# Mutating a nanobody against a Pedobacter cytochrome c

A cysteine from a motif that typically anchors heme in c-type cytochromes was the most distinctive residue of this binding site. It lay on a helix beside surface loops of the target, a mono/diheme cytochrome c family protein from Pedobacter.

Target sequence: MSNGKDIYKAKCQNCHGENGEGLGQLAPPLTDSVFLKANKTRLACFIKNGANESLIIHGKEYKEKMPAFPELADIDVAQVMVYITNSFGNKQGFVPYTQVSKDLQNCK

Starting nanobody sequence: QVQLVESGGGLVQAGGSLRLSCAASRRLDDNWKVAWFRQAPGKEREFVAKIEWSDGSTTYGDSVKGRFTISRDKGKNTVYLQMDSLKPEDTAVYYCAAFRFSHTARDGGPPLYWGQGTQVTVSS

All structures and effects on binding were computed, and none was measured. Numbering runs sequentially along each chain rather than by an antibody scheme.

In the starting model, that cysteine, target C15, met F101 and L112 of the nanobody's CDR3 loop. The loop also reached target N14, L26, P67, F69 and P70. The nanobody's framework residues F37, F47 and W114 covered target L23, Q25 and L26, while its K33 and K50 formed salt bridges with target E64.

Each mutant was built on and compared with the template, meaning the best design so far. All mutations were in the nanobody.

## L112I

L112I ranked lower than the starting design. The CDR3 leucine had rested against target N14 and C15, whereas the mutant could not be placed on the target with confidence. Isoleucine is similarly hydrophobic but branches closer to the backbone, which suggests that shape mattered here.

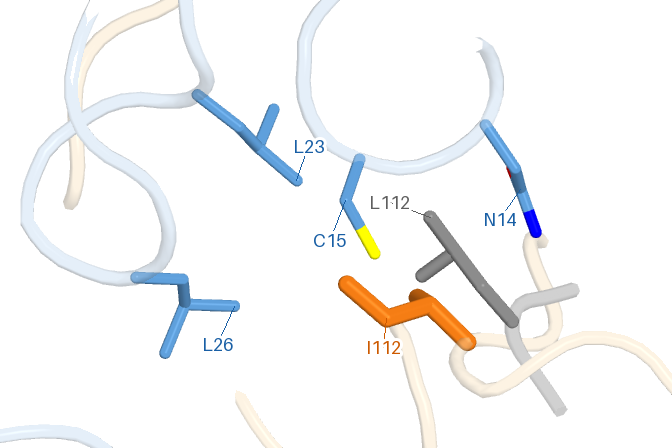
L112I is shown with the old side chain in gray, the new one in orange, and target N14, C15, L23 and L26 in blue. Throughout, dashed lines are the polar contacts of just the one model drawn; the text goes by what most predictions agree on, which may be fewer bonds.

## D107L

D107L left the modelled interaction about as strong as before and was not kept. Neither side chain made a consistent target contact from this CDR3 position, which may explain why losing the charge mattered little. Elsewhere, nanobody K33 gained packing against target E64.

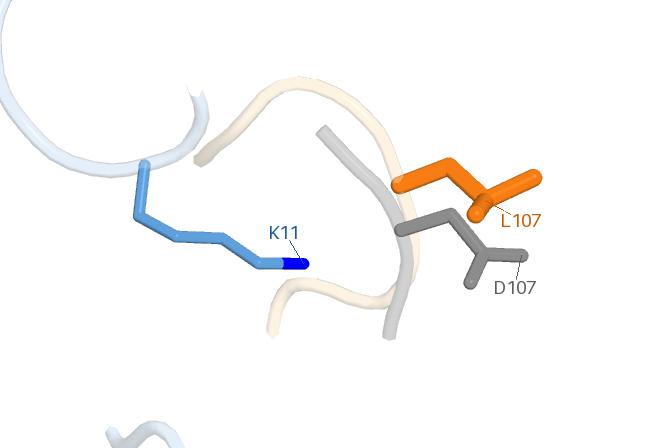
D107L is shown with target K11.

## K50H/L112Q

K50H/L112Q came out behind in the prediction. In the template, framework K50 paired with target E64 and L112 lay against target N14 and C15, but the mutant had no reliable binding geometry. Removing a positive charge or making a hydrophobic contact polar could each have contributed.

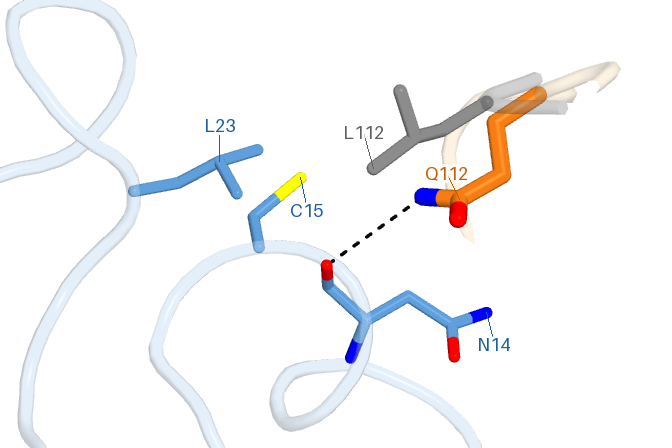
L112Q is shown with target N14, C15 and L23.

## K50H/F101I

K50H/F101I ranked about level with the template, which stayed unchanged. Position 50 traded its salt bridge to target E64 for packing against target L26, and position 101 shifted from target C15 to P67. Nanobody K33, F47 and T59 gained packing against target E64, G24 and Q25, respectively, perhaps offsetting the losses. That K50H was tolerated here made L112Q the likelier cause of the previous result.

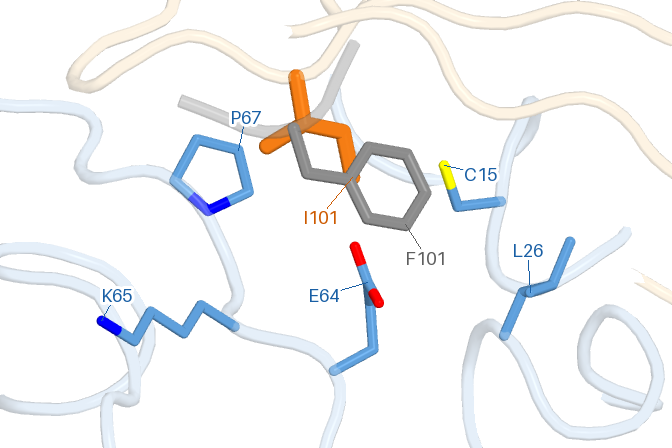
F101I is shown with target C15, L26, E64, K65 and P67.

## T104L

T104L was computed to be neutral and was set aside. The CDR3 threonine had sat against target P70, while leucine only grazed target A68 and P70. The larger hydrophobic side chain apparently found no extra surface worth burying.

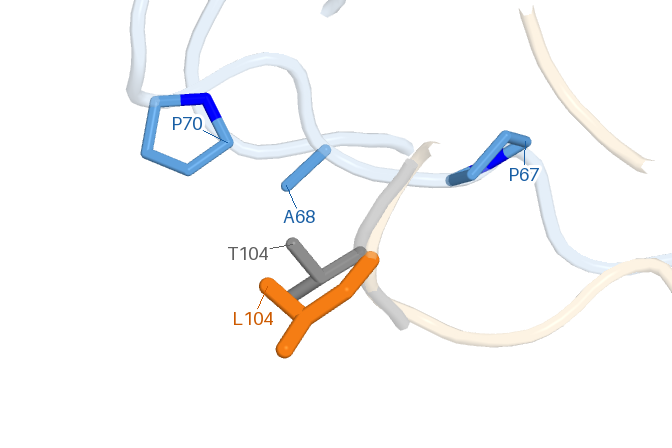
T104L is shown with target P67, A68 and P70.

## H103L/L112W

With H103L/L112W, the modelled interaction got weaker. In CDR3, H103 had only brushed target P67, whereas L112 had been seated on target N14 and C15. The mutant's placement was uncertain. Tryptophan may have been too bulky at 112, although the mutation at 103 could also have played a part.

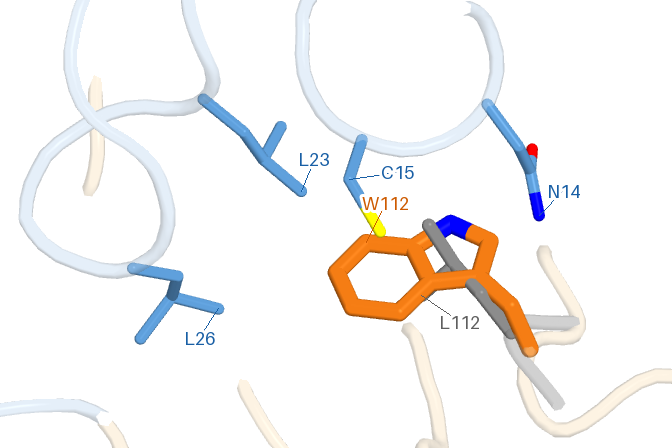
L112W, overlaid on the template's pose, is shown with target N14, C15, L23 and L26.

## F101D

F101D was computed to be unfavorable. The phenylalanine ring had covered target C15, and no dependable pose emerged with aspartate. A short, charged side chain is costly to remove from water and offers little packing surface. Since isoleucine had been tolerated alongside K50H, position 101 seemed to need hydrophobic character more than a ring.

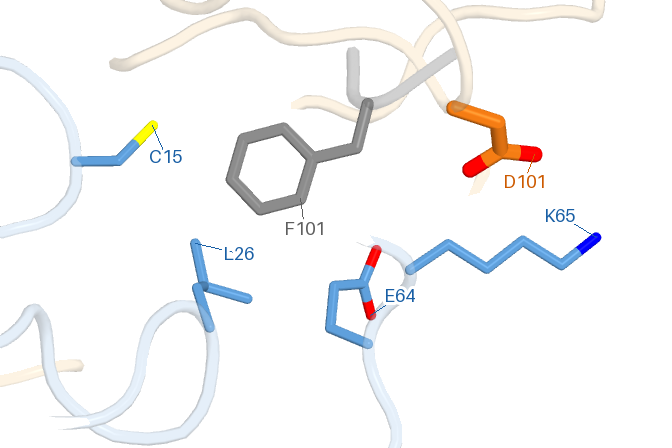
F101D is shown with target C15, L26, E64 and K65.

## L112H

The L112H mutant ranked below the template, still the starting design. Leucine's contacts with target N14 and C15 gave way to an arrangement too uncertain to interpret. A flat, polar ring was presumably a poor substitute for the aliphatic side chain.

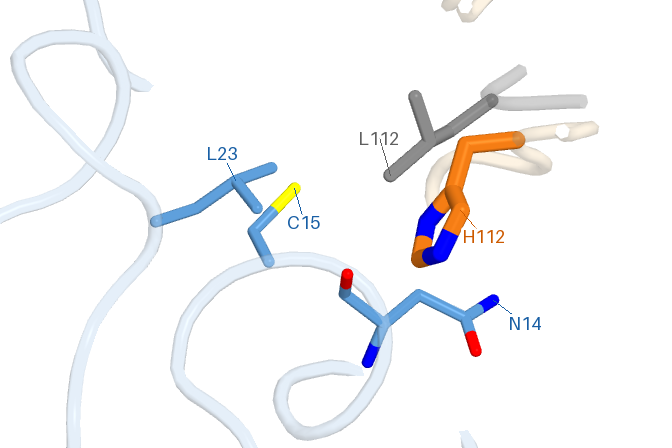
L112H is shown with target N14, C15 and L23.

## F99L

F99L made the modelled interaction stronger, and this mutant became the template. Phenylalanine at this CDR3 position had leaned on target L26, whereas leucine settled against target C15. Nanobody K50 picked up packing against target L26, and nanobody P110 gained a backbone hydrogen bond to target N14. The smaller side chain may have let CDR3 fit better against the target helix, illustrating how removing bulk can help neighboring residues make contact.

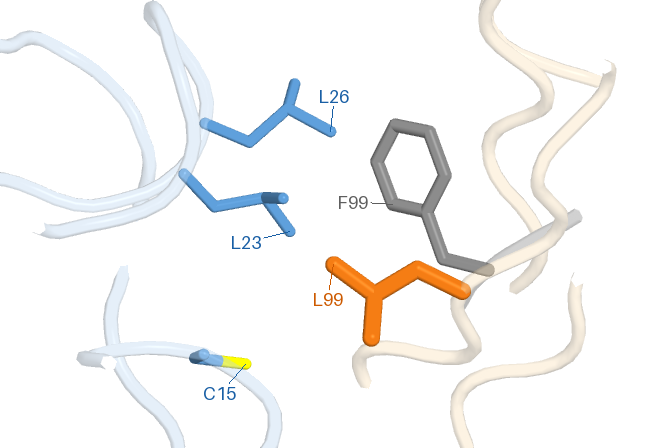
F99L is shown with target C15, L23 and L26.

## L99Y/P110Y

L99Y/P110Y came out far behind the new template in the prediction. Both replaced residues had touched target C15, and P110 had also met target P67 and hydrogen-bonded to target N14. The mutant could not be positioned reliably. The tyrosines may have crowded the helix, and losing proline may have loosened CDR3, but the two mutations' effects could not be separated.

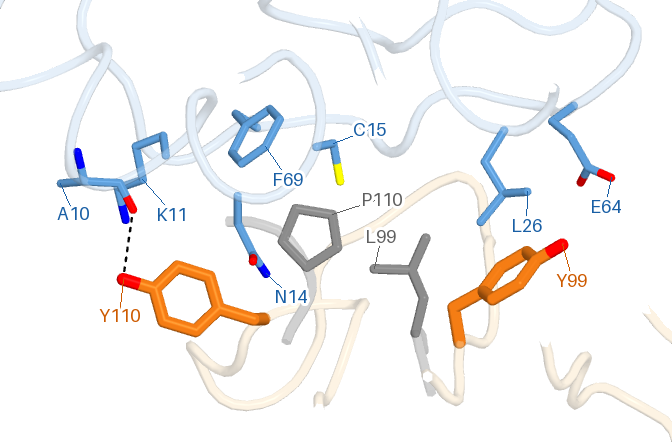
L99Y/P110Y is shown with target residues including A10, K11, N14, C15 and L26.

## L112F

L112F weakened the modelled interaction. In this template, leucine contacted target N14 and L23. Phenylalanine kept both and added target C15, while nanobody P110 gained packing against target F69. However, nanobody L99 lost its contact with target C15, and P110 lost its hydrogen bond to target N14. The ring thus seemed to gain its own contact at the expense of those that had arrived with F99L.

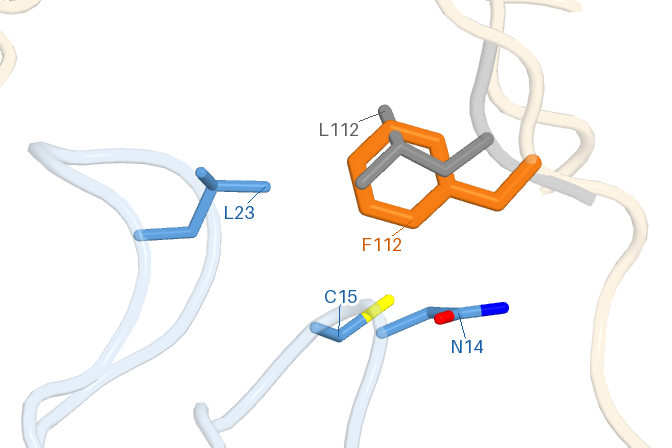
L112F is shown with target N14, C15 and L23.

## G109E

G109E was computed to be strongly unfavorable. The CDR3 glycine had formed a backbone-to-backbone hydrogen bond with target A10, and the mutant yielded no trustworthy pose. Glycine permits close approaches and backbone angles that other residues resist, so glutamate probably either did not fit or distorted the loop.

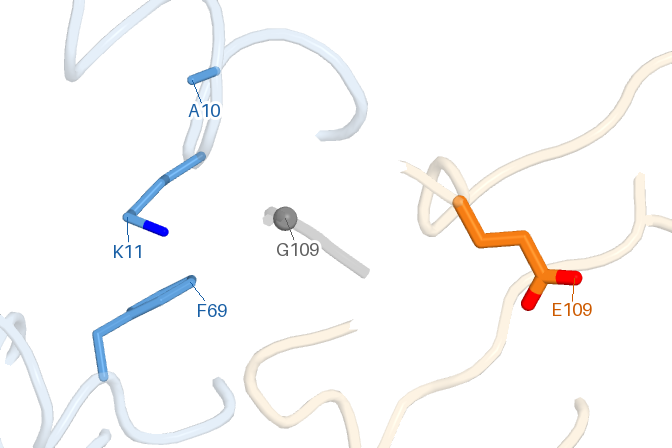
G109E, overlaid on the template's pose, is shown with target A10, K11 and F69.

## F101W

F101W came out roughly even in the prediction and was not carried forward. Phenylalanine had touched target C15 and K65, while tryptophan lay along target K65, M66 and P67. This fitted the idea that position 101 accepted hydrophobic side chains of several shapes, exchanging one patch of surface for another.

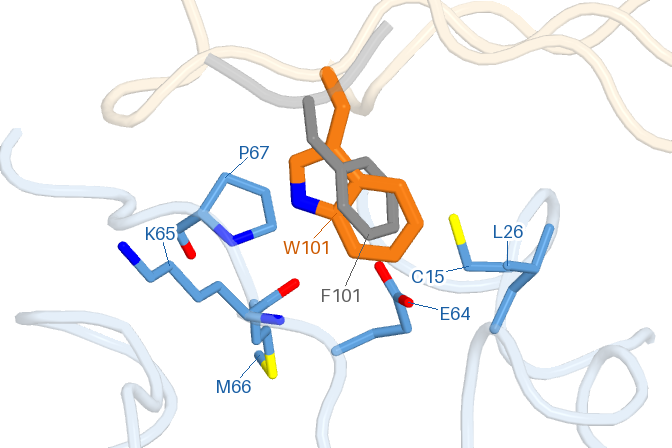
F101W is shown with target residues including C15, K65, M66 and P67.

## K33Y

K33Y ranked lower than the template. The CDR1 lysine had formed a salt bridge with target E64, whereas tyrosine found no lasting partner. The positive charge may have been especially useful because nanobody E52 also lay near target E64, where their like charges would be expected to repel.

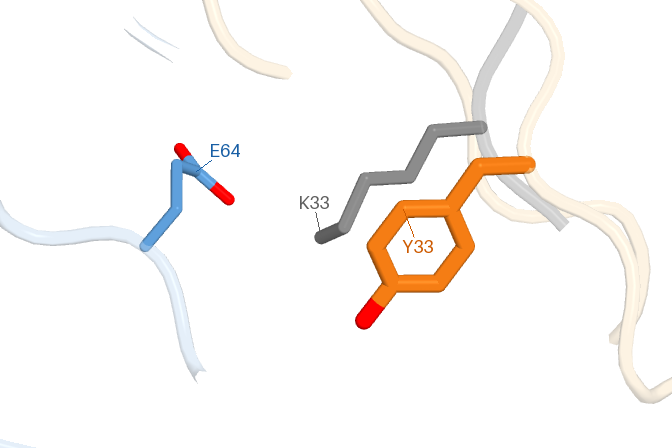
K33Y is shown with target E64.

## L99F/H103Y

The modelled interaction got weaker with L99F/H103Y. The restored phenylalanine at 99 contacted target L26 instead of C15. H103 had shared a backbone hydrogen bond with target A68, which tyrosine only skimmed. Nanobody A105 and G109 lost their backbone bonds to target A68 and A10, and T104 left target P70, although P110 gained contact with target F69. Undoing F99L would alone be expected to cost something, so the share due to H103Y remained unclear.

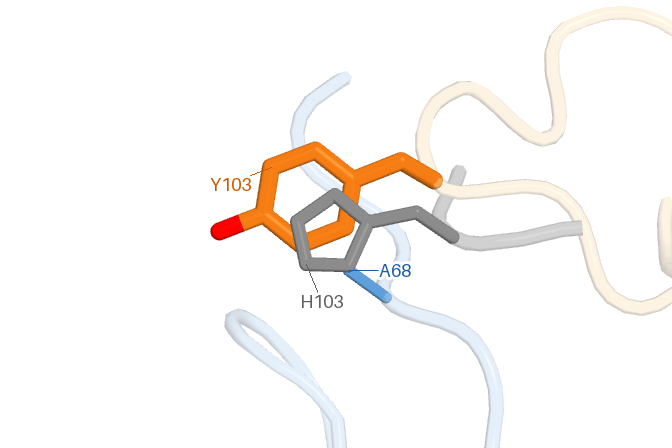
H103Y is shown with target A68.

## G108R/L112F

G108R/L112F fell behind the template in the prediction. Glycine at CDR3 position 108 had lightly touched target A10, K11 and F69, and arginine was similarly peripheral, near target A10, K11 and E71. F112 again added target C15 to leucine's contacts.

Nanobody K50 and P110 gained packing against target E64 and F69, but H103 and A105 lost their backbone bonds to target A68, and T104 lost target P70. L112F had been unfavorable alone, so this result said little about G108R.

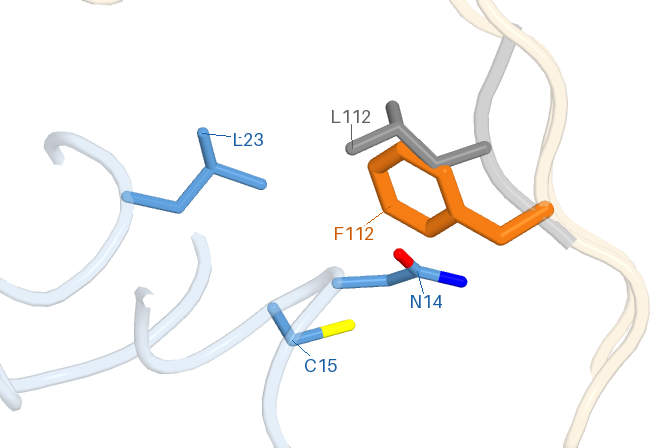
L112F from the double mutant is shown with target N14, C15 and L23.

## D107L/G108R

D107L/G108R came out ahead in the prediction and became the template. D107 had only brushed target K11, whereas L107 hydrogen-bonded to it through the backbone, as did neighboring nanobody R106. R108, like the glycine before it, made only glancing contact with target A10, K11 and F69.

Because the new bonds came from the nanobody's backbone, the mutations may have worked by reshaping the loop. Neither could be credited alone: D107L had been neutral on the earlier template, and G108R was never tried by itself.

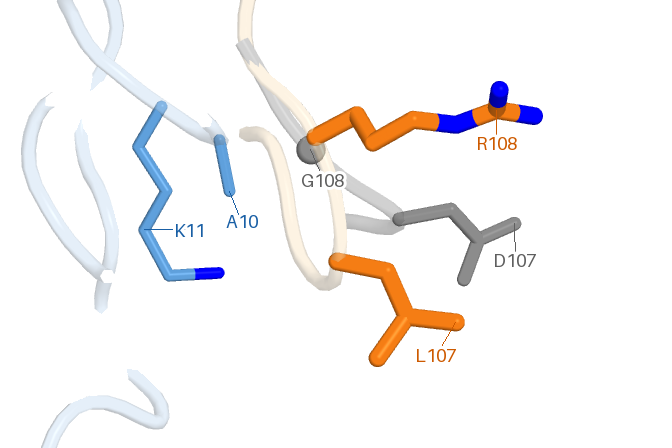
D107L/G108R is shown with target A10 and K11.

## The final design

The best design carried F99L/D107L/G108R and ranked far higher than the start, with moderate confidence in its predicted interface. In that model, nanobody R106 also formed a salt bridge with target E71.

Final sequence: QVQLVESGGGLVQAGGSLRLSCAASRRLDDNWKVAWFRQAPGKEREFVAKIEWSDGSTTYGDSVKGRFTISRDKGKNTVYLQMDSLKPEDTAVYYCAALRFSHTARLRGPPLYWGQGTQVTVSS

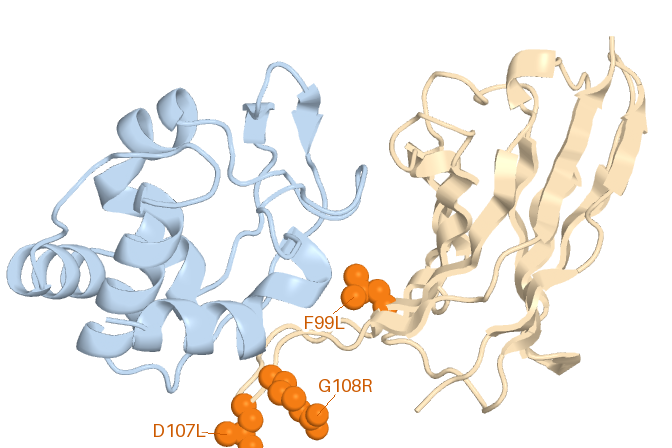
The whole final complex is shown with the target in pale blue, the nanobody in pale orange, and the F99L/D107L/G108R side chains as orange spheres.

## What this target wants from a binder

Around target N14, C15 and L23, the predictions favored leucine at nanobody positions 99 and 112. Every mutant that replaced L112 ranked lower, as did those that put an aromatic ring back at 99. Position 101 was more permissive, accepting other hydrophobic side chains but not aspartate.

The predictions also favored a CDR3 whose backbone could hydrogen-bond to target A10, K11, N14 and A68. That meant keeping glycine at 109, probably proline at 110, and the combination of L107 and R108. Nanobody K33 supplied a favored positive charge opposite target E64, while K50 appeared more replaceable. The framework aromatics F37, F47 and W114 covered the target loop from L23 to L26, though they were never varied.

The changes to avoid, by these predictions, were added bulk beside target C15, polar replacements at nanobody positions 101 and 112, a large side chain at 109, and loss of the charge at 33.